User: The target is a cupin type-2 domain-containing protein from Mycobacterium.

Target sequence: MFVSNAREAEPFVAADLSEIRLLVDRATMGIASVSLAHATVAAGAETMWHRLDDTDEIYFVLSGRGLISVGDESRMVGRGDTVWIPAGTPQKIQNVGPGPLAFLCACGPAYVPECDQRVVP

Starting minibinder: SLEVLKGLSEENLRLLFESFDYLKRAKKASPEEREKLKKEFLAFLKENGIEDEEDLKEMIAMLDKFAEGPASEERAIIFLASVYQDR

Structure prediction before any mutation:
């Protein structure tokens, strides 16, 4: 059994400019099938357009409000919403709320930095 | 782009623009007047069915953010649409 806490994870800035905390990842636990991270986007900020090659991604919104774009589709999301982003599909999320936008990111297969590509849509 | 407004009912659009009017009035207000506007805005929100405490906190926080600085009108309108779309 493994237990981690987002409060204890060291944050870093990902390629899409979100702030990331790794919760379950391949480098630490050797898990290849799935990963989980906690992401934040500051008020007034947005991620860069990017795609994850060869891995599906699921967002689960914890707090705040965003405008998510997946391919050519866009939708407003908030606390409790779940978004599936198919592998290789361009994505972007904009924080439209007054405070931090926080969400979980699950990937299957597990996220690796090499799959994360900045794109121009 | 304000395409996010297309999915809102006429009543929810009215509430959205009334809410935006509160934000604009707060931006032009003194600190003392802004505190009064927040209380009025809170009452308006509750009277019109916004009862979730976290949503109310976010609406007041957006009023402050918009009044204090560089939050764009477009971003504020998208936020308001997000709140009223969930009704």

Expert: All structures and binding outcomes here are computed predictions, with no experiment behind them.

User: What happens with Gly7Gln and Arg75Asn in the binder?

Expert: Predicted affinity rises, and this becomes the working design. In the binder's fifth helix, Arg75 rests against target Gly44 and Gln94, whereas the shorter Asn75 hydrogen-bonds to Gln94. Binder Ile78 also gains contact with target Leu67. Position 7, in the first helix, has no stable contact either way. The new hydrogen bond is a plausible cause, but the replacements arrive together.

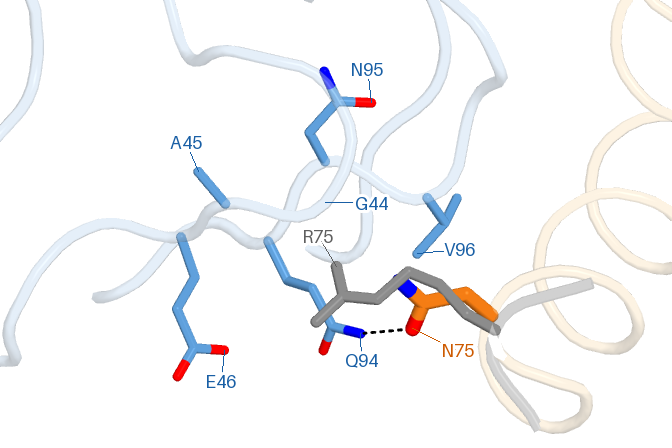
Arg75Asn, with the old side chain in gray, the new one in orange and target residues, including Gly44 and Gln94, in blue. Throughout, dashed lines are the polar contacts of just the one model drawn; some don't hold up in repeat predictions, and the text doesn't count them.

User: What does Leu80Ile do on top of that?

Expert: The predicted effect is strongly positive, so Ile80 joins the working design. Neither side chain at this fifth-helix position steadily touches the target. Elsewhere, binder Val4 gains contact with target Leu67 as binder Ile78 loses it, and binder Glu58 gives up its salt bridge to target Arg65. Isoleucine may alter how the helix sits, but the contacts don't explain so large a gain.

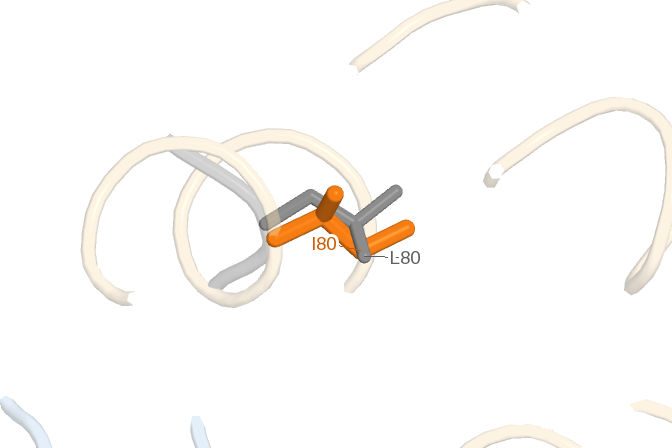
Leu80Ile, with no target residue near enough to be drawn.

User: How about Ile78Leu?

Expert: It scores below the working design. Binder Ile78, in the fifth helix, lies against target Met76 and Val96, while leucine keeps only Val96. The two are equal in size and both hydrophobic, so the position of the branch probably matters for fitting this nonpolar patch.

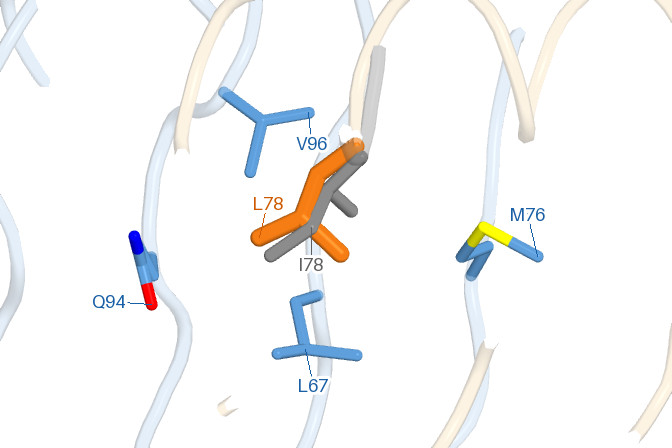
Ile78Leu beside target Leu67, Met76, Gln94 and Val96.

User: And Leu8Met?

Expert: Predicted affinity is essentially unchanged, and Leu8 stays. This binder loop residue only grazes target Met76, and methionine makes no lasting contact, so there seems to be little at stake.

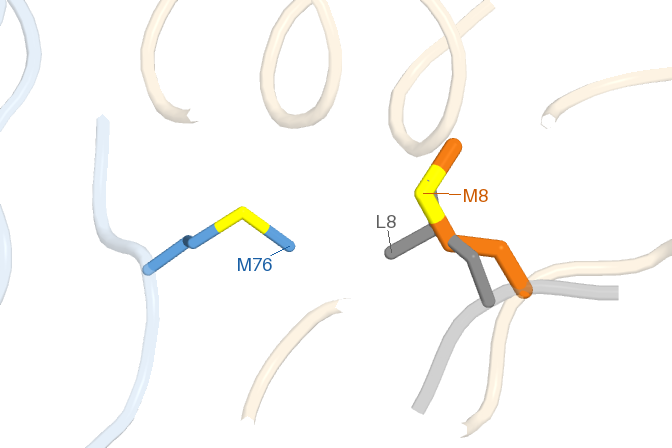
Leu8Met near target Met76.

User: What comes of Met62Tyr with Val83Tyr?

Expert: The design underperforms badly in silico. Both tyrosines keep the old neighbors: target Gly97 and Pro98 for position 62 in the fourth helix, and target Arg65 for position 83 in the fifth. However, binder Asp86 loses its salt bridge to Arg65, and binder Ala61 leaves Pro98. New salt bridges from binder Glu58 to target Arg65 and Arg79, and a contact between binder Ile78 and target Leu67, don't compensate. Either ring may crowd the surrounding residues.

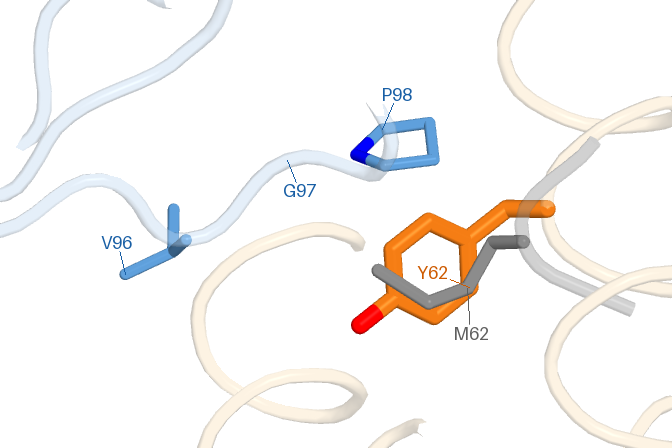
Met62Tyr with target Val96, Gly97 and Pro98.

User: How do Gln7Phe and Lys65Leu fare?

Expert: They score about level with the working design and aren't kept. In the working design, binder Gln7 now hydrogen-bonds to the backbone of target Ser74, while phenylalanine merely brushes target Ser74 and Arg75. At binder position 65, leucine leans on target Pro98 as lysine does. The hydrogen bond may be dispensable, or the replacements may offset each other.

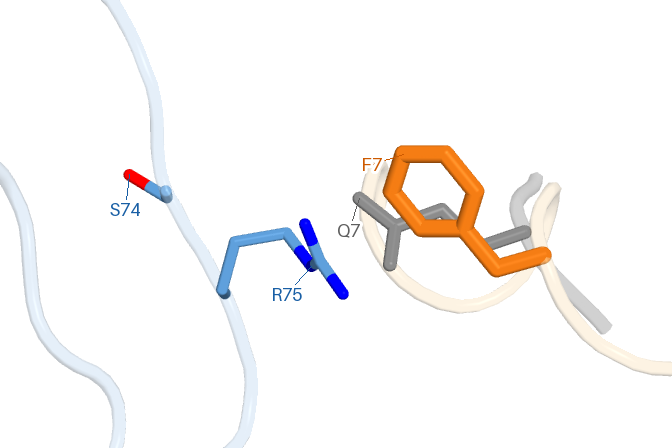
Gln7Phe next to target Ser74 and Arg75.

User: What about Val4Tyr and Asn75Trp?

Expert: Predicted affinity falls. Binder Val4, in the first helix, touches target Leu67 and Met76, but tyrosine retains only Met76. Binder Asn75 hydrogen-bonds to target Gln94 and the Asn95 backbone; tryptophan instead lies over target Ala43 and Gly44 and bonds to the Val96 backbone. Binder Met62 and Ala81 also part from target Gly97 and Met76, respectively, and binder Ser82 loses a hydrogen bond to target Arg65. These scattered losses suggest that added bulk shifts the binder.

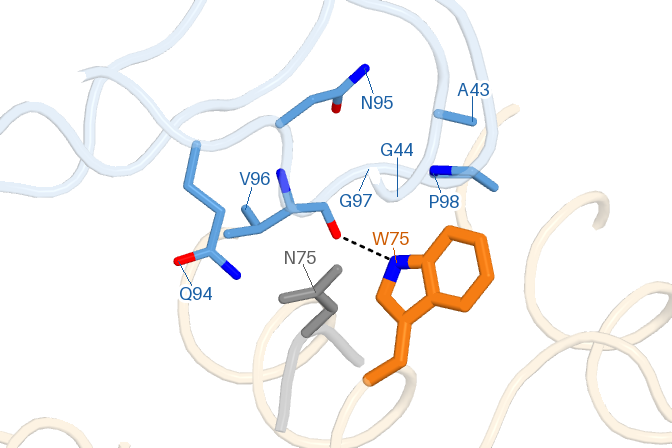
Asn75Trp among target Ala43, Gly44, Gln94, Asn95 and Val96.

User: And Val4Tyr paired with Gln85Ile?

Expert: The predicted effect is negative. Binder Tyr4 again misses target Leu67. Binder Gln85 sits against target Met76, which isoleucine scarcely reaches, and binder Ala81 loses Met76 too. Poorer coverage of this hydrophobic patch may be responsible, though neither replacement is isolated.

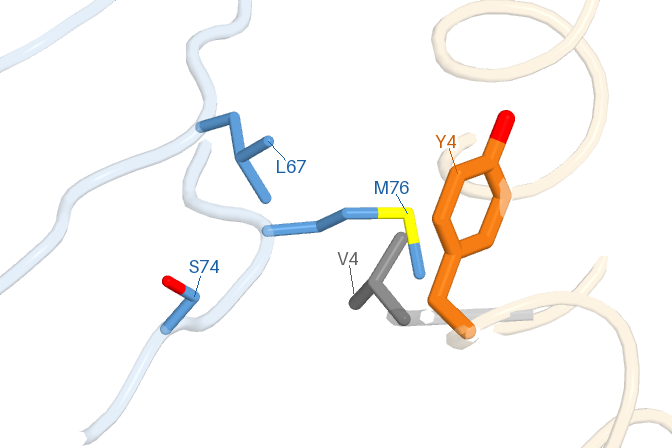
Val4Tyr facing target Leu67, Ser74 and Met76.

User: What if Val4Tyr comes with Ile78Val?

Expert: That design scores far below the working design. Binder Tyr4 keeps target Met76 without Leu67, while binder Val78 still meets target Met76 and Val96. Valine is a carbon shorter than isoleucine and may fill the space less well, but the contacts alone don't account for the size of the drop.

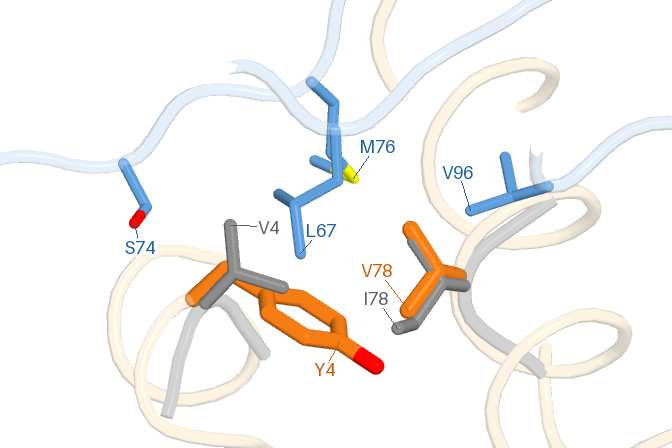
Ile78Val and Val4Tyr with target Leu67, Ser74, Met76 and Val96.

User: How does Ile78Met do alone?

Expert: Predicted affinity falls sharply. Methionine keeps target Met76 and Val96 and reaches Leu67 as well. Yet binder Val4 loses Leu67, binder Ala81 loses Met76, and binder Asn75 no longer bonds to target Gln94. The longer, unbranched chain appears to gain its contact at its neighbors' expense, again suggesting that isoleucine's shape matters.

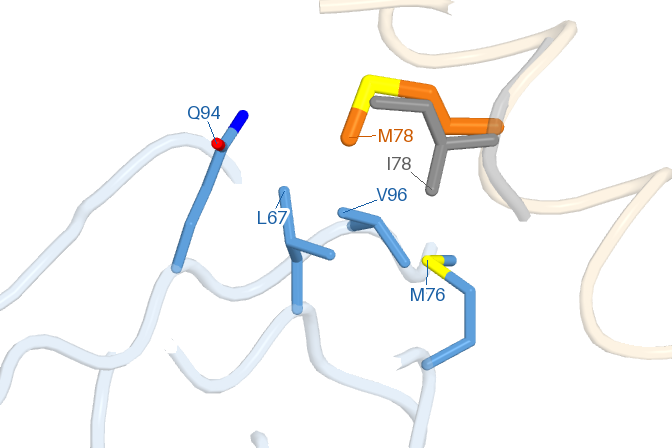
Ile78Met amid target Leu67, Met76, Gln94 and Val96.

User: What do Glu54Ile and Pro70Lys give?

Expert: They outperform the working design in silico, and both are carried forward. Binder Glu54, in the fourth helix, lies against target Arg79 without forming a salt bridge. Isoleucine keeps that contact and may better suit the arginine's hydrocarbon stem. Binder position 70 is in a loop with no stable target contact before or after, so any effect there is probably indirect. The credit can't be divided between them.

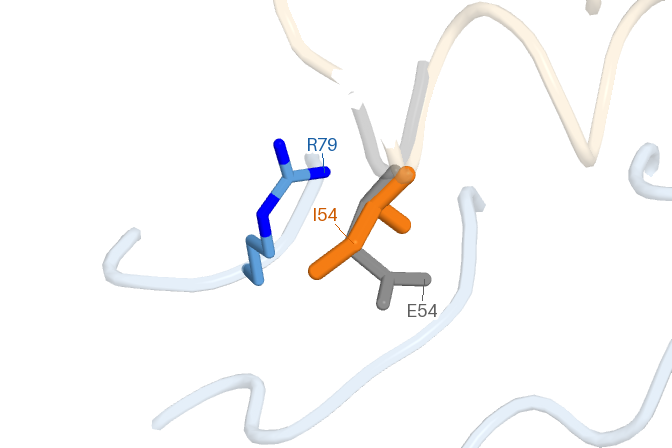
Glu54Ile alongside target Arg79.

User: What about Leu8Glu with Glu58Ile?

Expert: The predicted effect is strongly negative. Binder position 8 still just skims target Met76. Binder Glu58 lightly touches target Gly64, Arg65 and Pro98, and isoleucine keeps faint contact with the latter two. Binder Gln7 loses its bond to target Ser74, and binder Gln85 leaves Met76. Adding charge beside methionine, or removing it near arginine, could be costly, but such marginal contacts leave the cause uncertain.

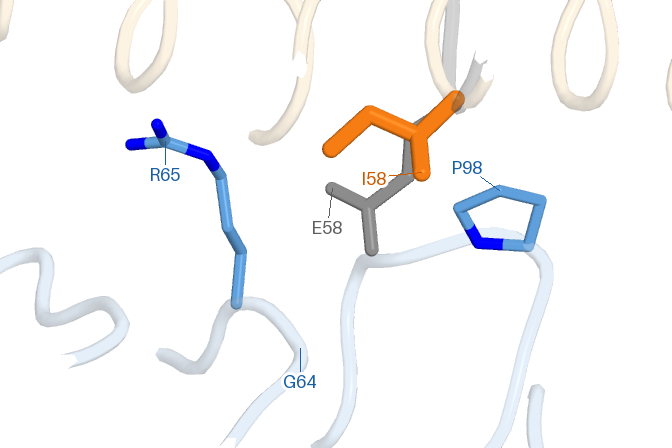
Glu58Ile near target Gly64, Arg65 and Pro98.

User: And Ser82Tyr together with Asp86Tyr?

Expert: Predicted affinity falls steeply. From the fifth helix, binder Ser82 hydrogen-bonds to target Arg65 and binder Asp86 forms a salt bridge with it. The tyrosines give up these links: Tyr82 keeps only target Met76, and Tyr86 grazes target Arg75. Binder Glu58 picks up Arg65, but binder Val4, Gln7 and Asp55 lose target Leu67, Ser74 and Arg79, respectively. Bulky neutral rings seem poor substitutes for the arginine's compact polar partners.

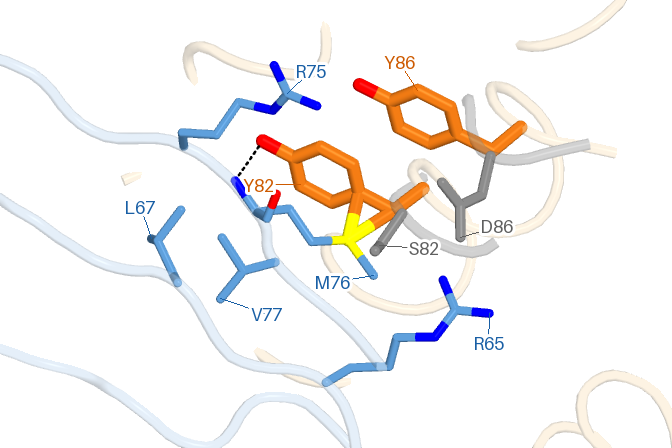
Ser82Tyr and Asp86Tyr with target Arg65, Arg75 and Met76.

User: How does Glu58Asp combined with Ile78Met compare?

Expert: It underperforms by a wide margin in silico. Binder Asp58 settles against target Pro98, which glutamate only brushes, and binder Met78 trades target Met76 for Leu67 while keeping Val96. Binder Val4 and Gln7 lose target Leu67 and Ser74, and binder Asn75 swaps its bond to target Gln94 for one to the Val96 backbone. Ile78Met alone already brings a large drop, so this says little about aspartate.

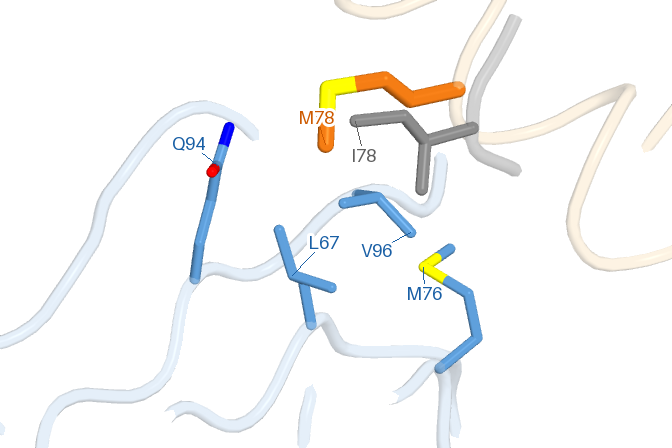
Ile78Met facing target Leu67, Met76, Gln94 and Val96.

User: What follows from Val4Phe and Val83Met?

Expert: The pair scores far below the working design. Binder Phe4 retains target Leu67 and Met76, and binder Met83 stays against target Arg65. That arginine, however, loses its salt bridge with binder Asp86, gains one with binder Glu58, and has the like-charged binder Arg87 close by. Binder Gln7 also lets go of target Ser74. The Asp86 bridge disappears in the Val83Tyr design too, hinting that a larger residue at 83 disturbs it.

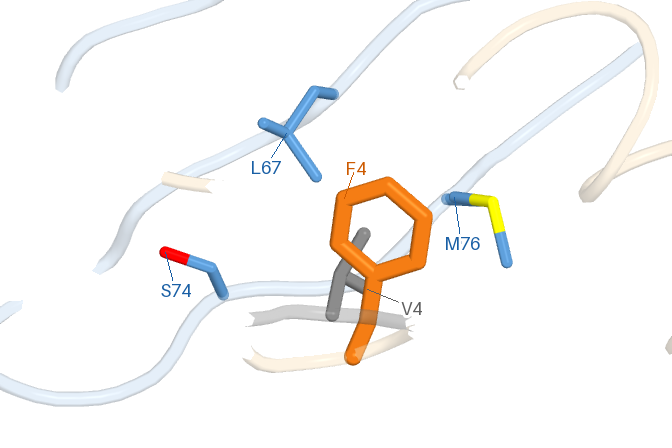
Val4Phe beside target Leu67, Ser74 and Met76.

User: What does Asn75Arg, restoring the starting residue, do?

Expert: Predicted affinity falls. Arginine keeps contact with target Val96, touches Gly44 and bonds to the Gly97 backbone, but forfeits asparagine's hydrogen bonds to target Gln94 and the Asn95 backbone. This single replacement isolates the benefit of Asn75. Since tryptophan loses the same bonds, a short amide probably matches these polar groups better than a large side chain.

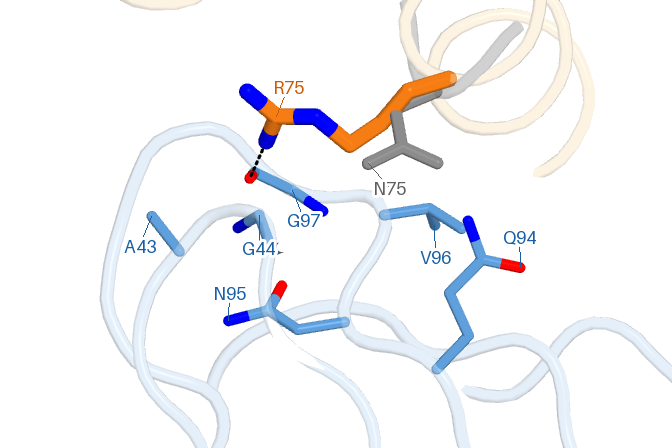
Asn75Arg among target Gly44, Gln94, Asn95, Val96 and Gly97.

User: How about Asp55Leu and Phe79Trp?

Expert: The predicted effect is heavily negative, and the binder can't be placed reliably on the target, so its new contacts are unknown. In the working design, binder Asp55 forms salt bridges with target Arg65 and Arg79, while binder Phe79 nestles against target Arg65, Val96, Gly97 and Pro98. Leucine cannot pair with those charges, and tryptophan may be too large; either could be responsible.

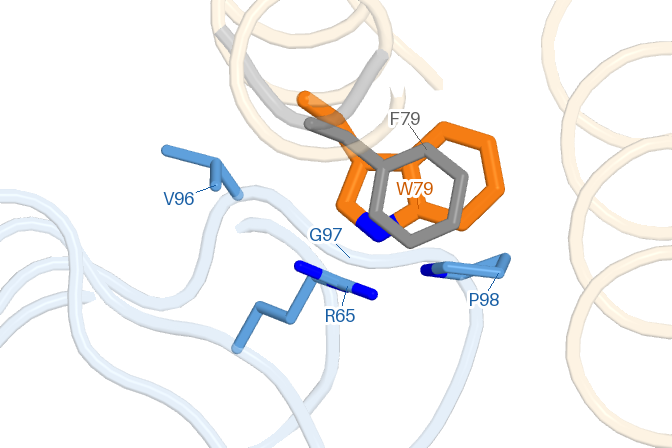
Phe79Trp with target Arg65, Val96, Gly97 and Pro98.

User: And Asp52Glu with Ser82Tyr?

Expert: This design underperforms severely in silico. Binder Asp52 forms a salt bridge from a loop to target Arg79, which glutamate fails to keep despite its equal charge. Binder Tyr82 touches target Leu67 and Met76 but lacks serine's hydrogen bonding to target Arg65, which again pairs with binder Glu58. Binder Val4, Gln7 and Ile54 lose target Leu67, Ser74 and Arg79, respectively. Both Tyr82 designs point to a need for serine, though neither isolates it.

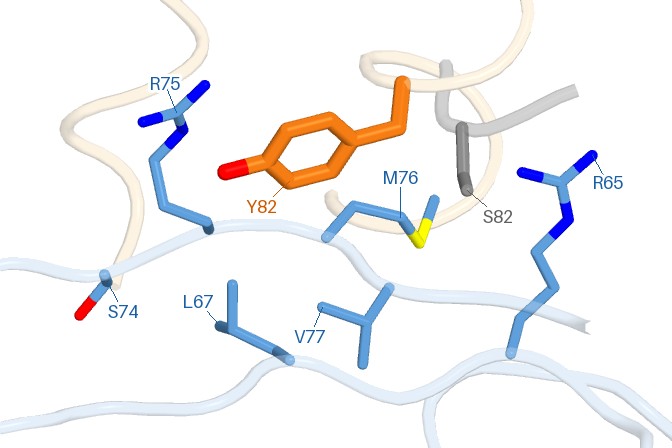
Ser82Tyr next to target Arg65, Leu67 and Met76.

User: What happens with Glu58Ala and Met62Phe?

Expert: Predicted affinity falls a long way. Binder Ala58 sits more firmly against target Pro98 than glutamate does, and binder Phe62 meets target Gly97 and Pro98 just as methionine does. Farther off, binder Asn75 exchanges its bonds to target Gln94 and Asn95 for one to the Val96 backbone, and binder Ser82 loses a hydrogen bond to target Arg65. As with tyrosine, a rigid ring at 62 may unsettle other contacts, though the alanine could contribute.

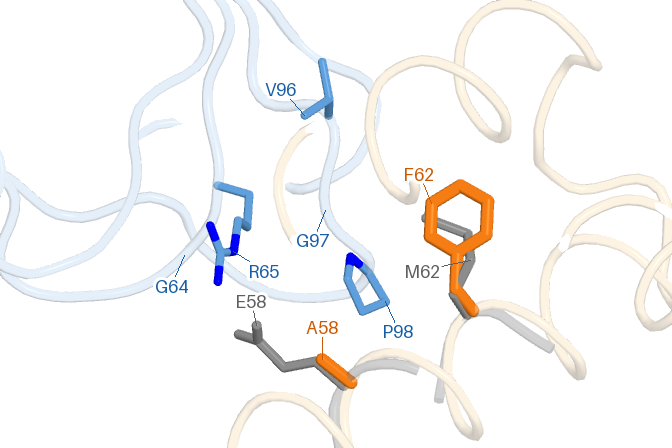
Met62Phe and Glu58Ala near target Arg65, Gly97 and Pro98.

User: Which design comes out best overall?

Expert: The working design carrying Gly7Gln, Glu54Ile, Pro70Lys, Arg75Asn and Leu80Ile. It scores far above the start, and its interface is predicted with confidence.

Final sequence: SLEVLKQLSEENLRLLFESFDYLKRAKKASPEEREKLKKEFLAFLKENGIEDEIDLKEMIAMLDKFAEGKASEENAIIFIASVYQDR

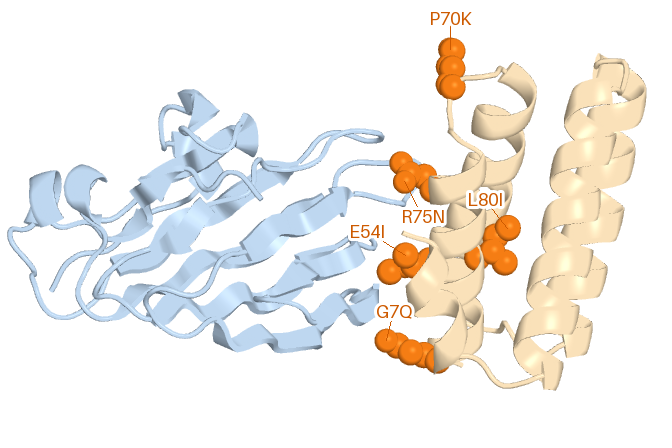
The whole final complex, with the target in pale blue, the binder in pale orange and side chains that differ from the start as orange spheres.

User: So what does this target want from a binder?

Expert: The predictions favor an interface carried by the binder's fourth and fifth helices, with compact polar partners for the target's arginines. Binder Asp55, Ser82 and Asp86 hold target Arg65, while binder Asp52 and Asp55 pair with target Arg79, with binder Ile54 alongside. A short amide at binder position 75 suits target Gln94 and the Asn95 backbone.

For the nonpolar surface, they favor closely fitted side chains: binder Val4 against target Leu67 and Met76, binder Ile78 against target Met76 and Val96, and binder Met62 and Phe79 over the target loop at Gly97 and Pro98. Isoleucine is also preferred to leucine at binder position 80, despite making no steady contact.

They disfavor leucine or methionine at binder position 78 and arginine at 75. On the weaker evidence of paired replacements, they also argue against aromatic rings at 4, 62, 82 and 86, larger residues at 79 and 83, and removing the acids at 55 and 58. At this site, extra bulk often costs contacts that the binder already makes.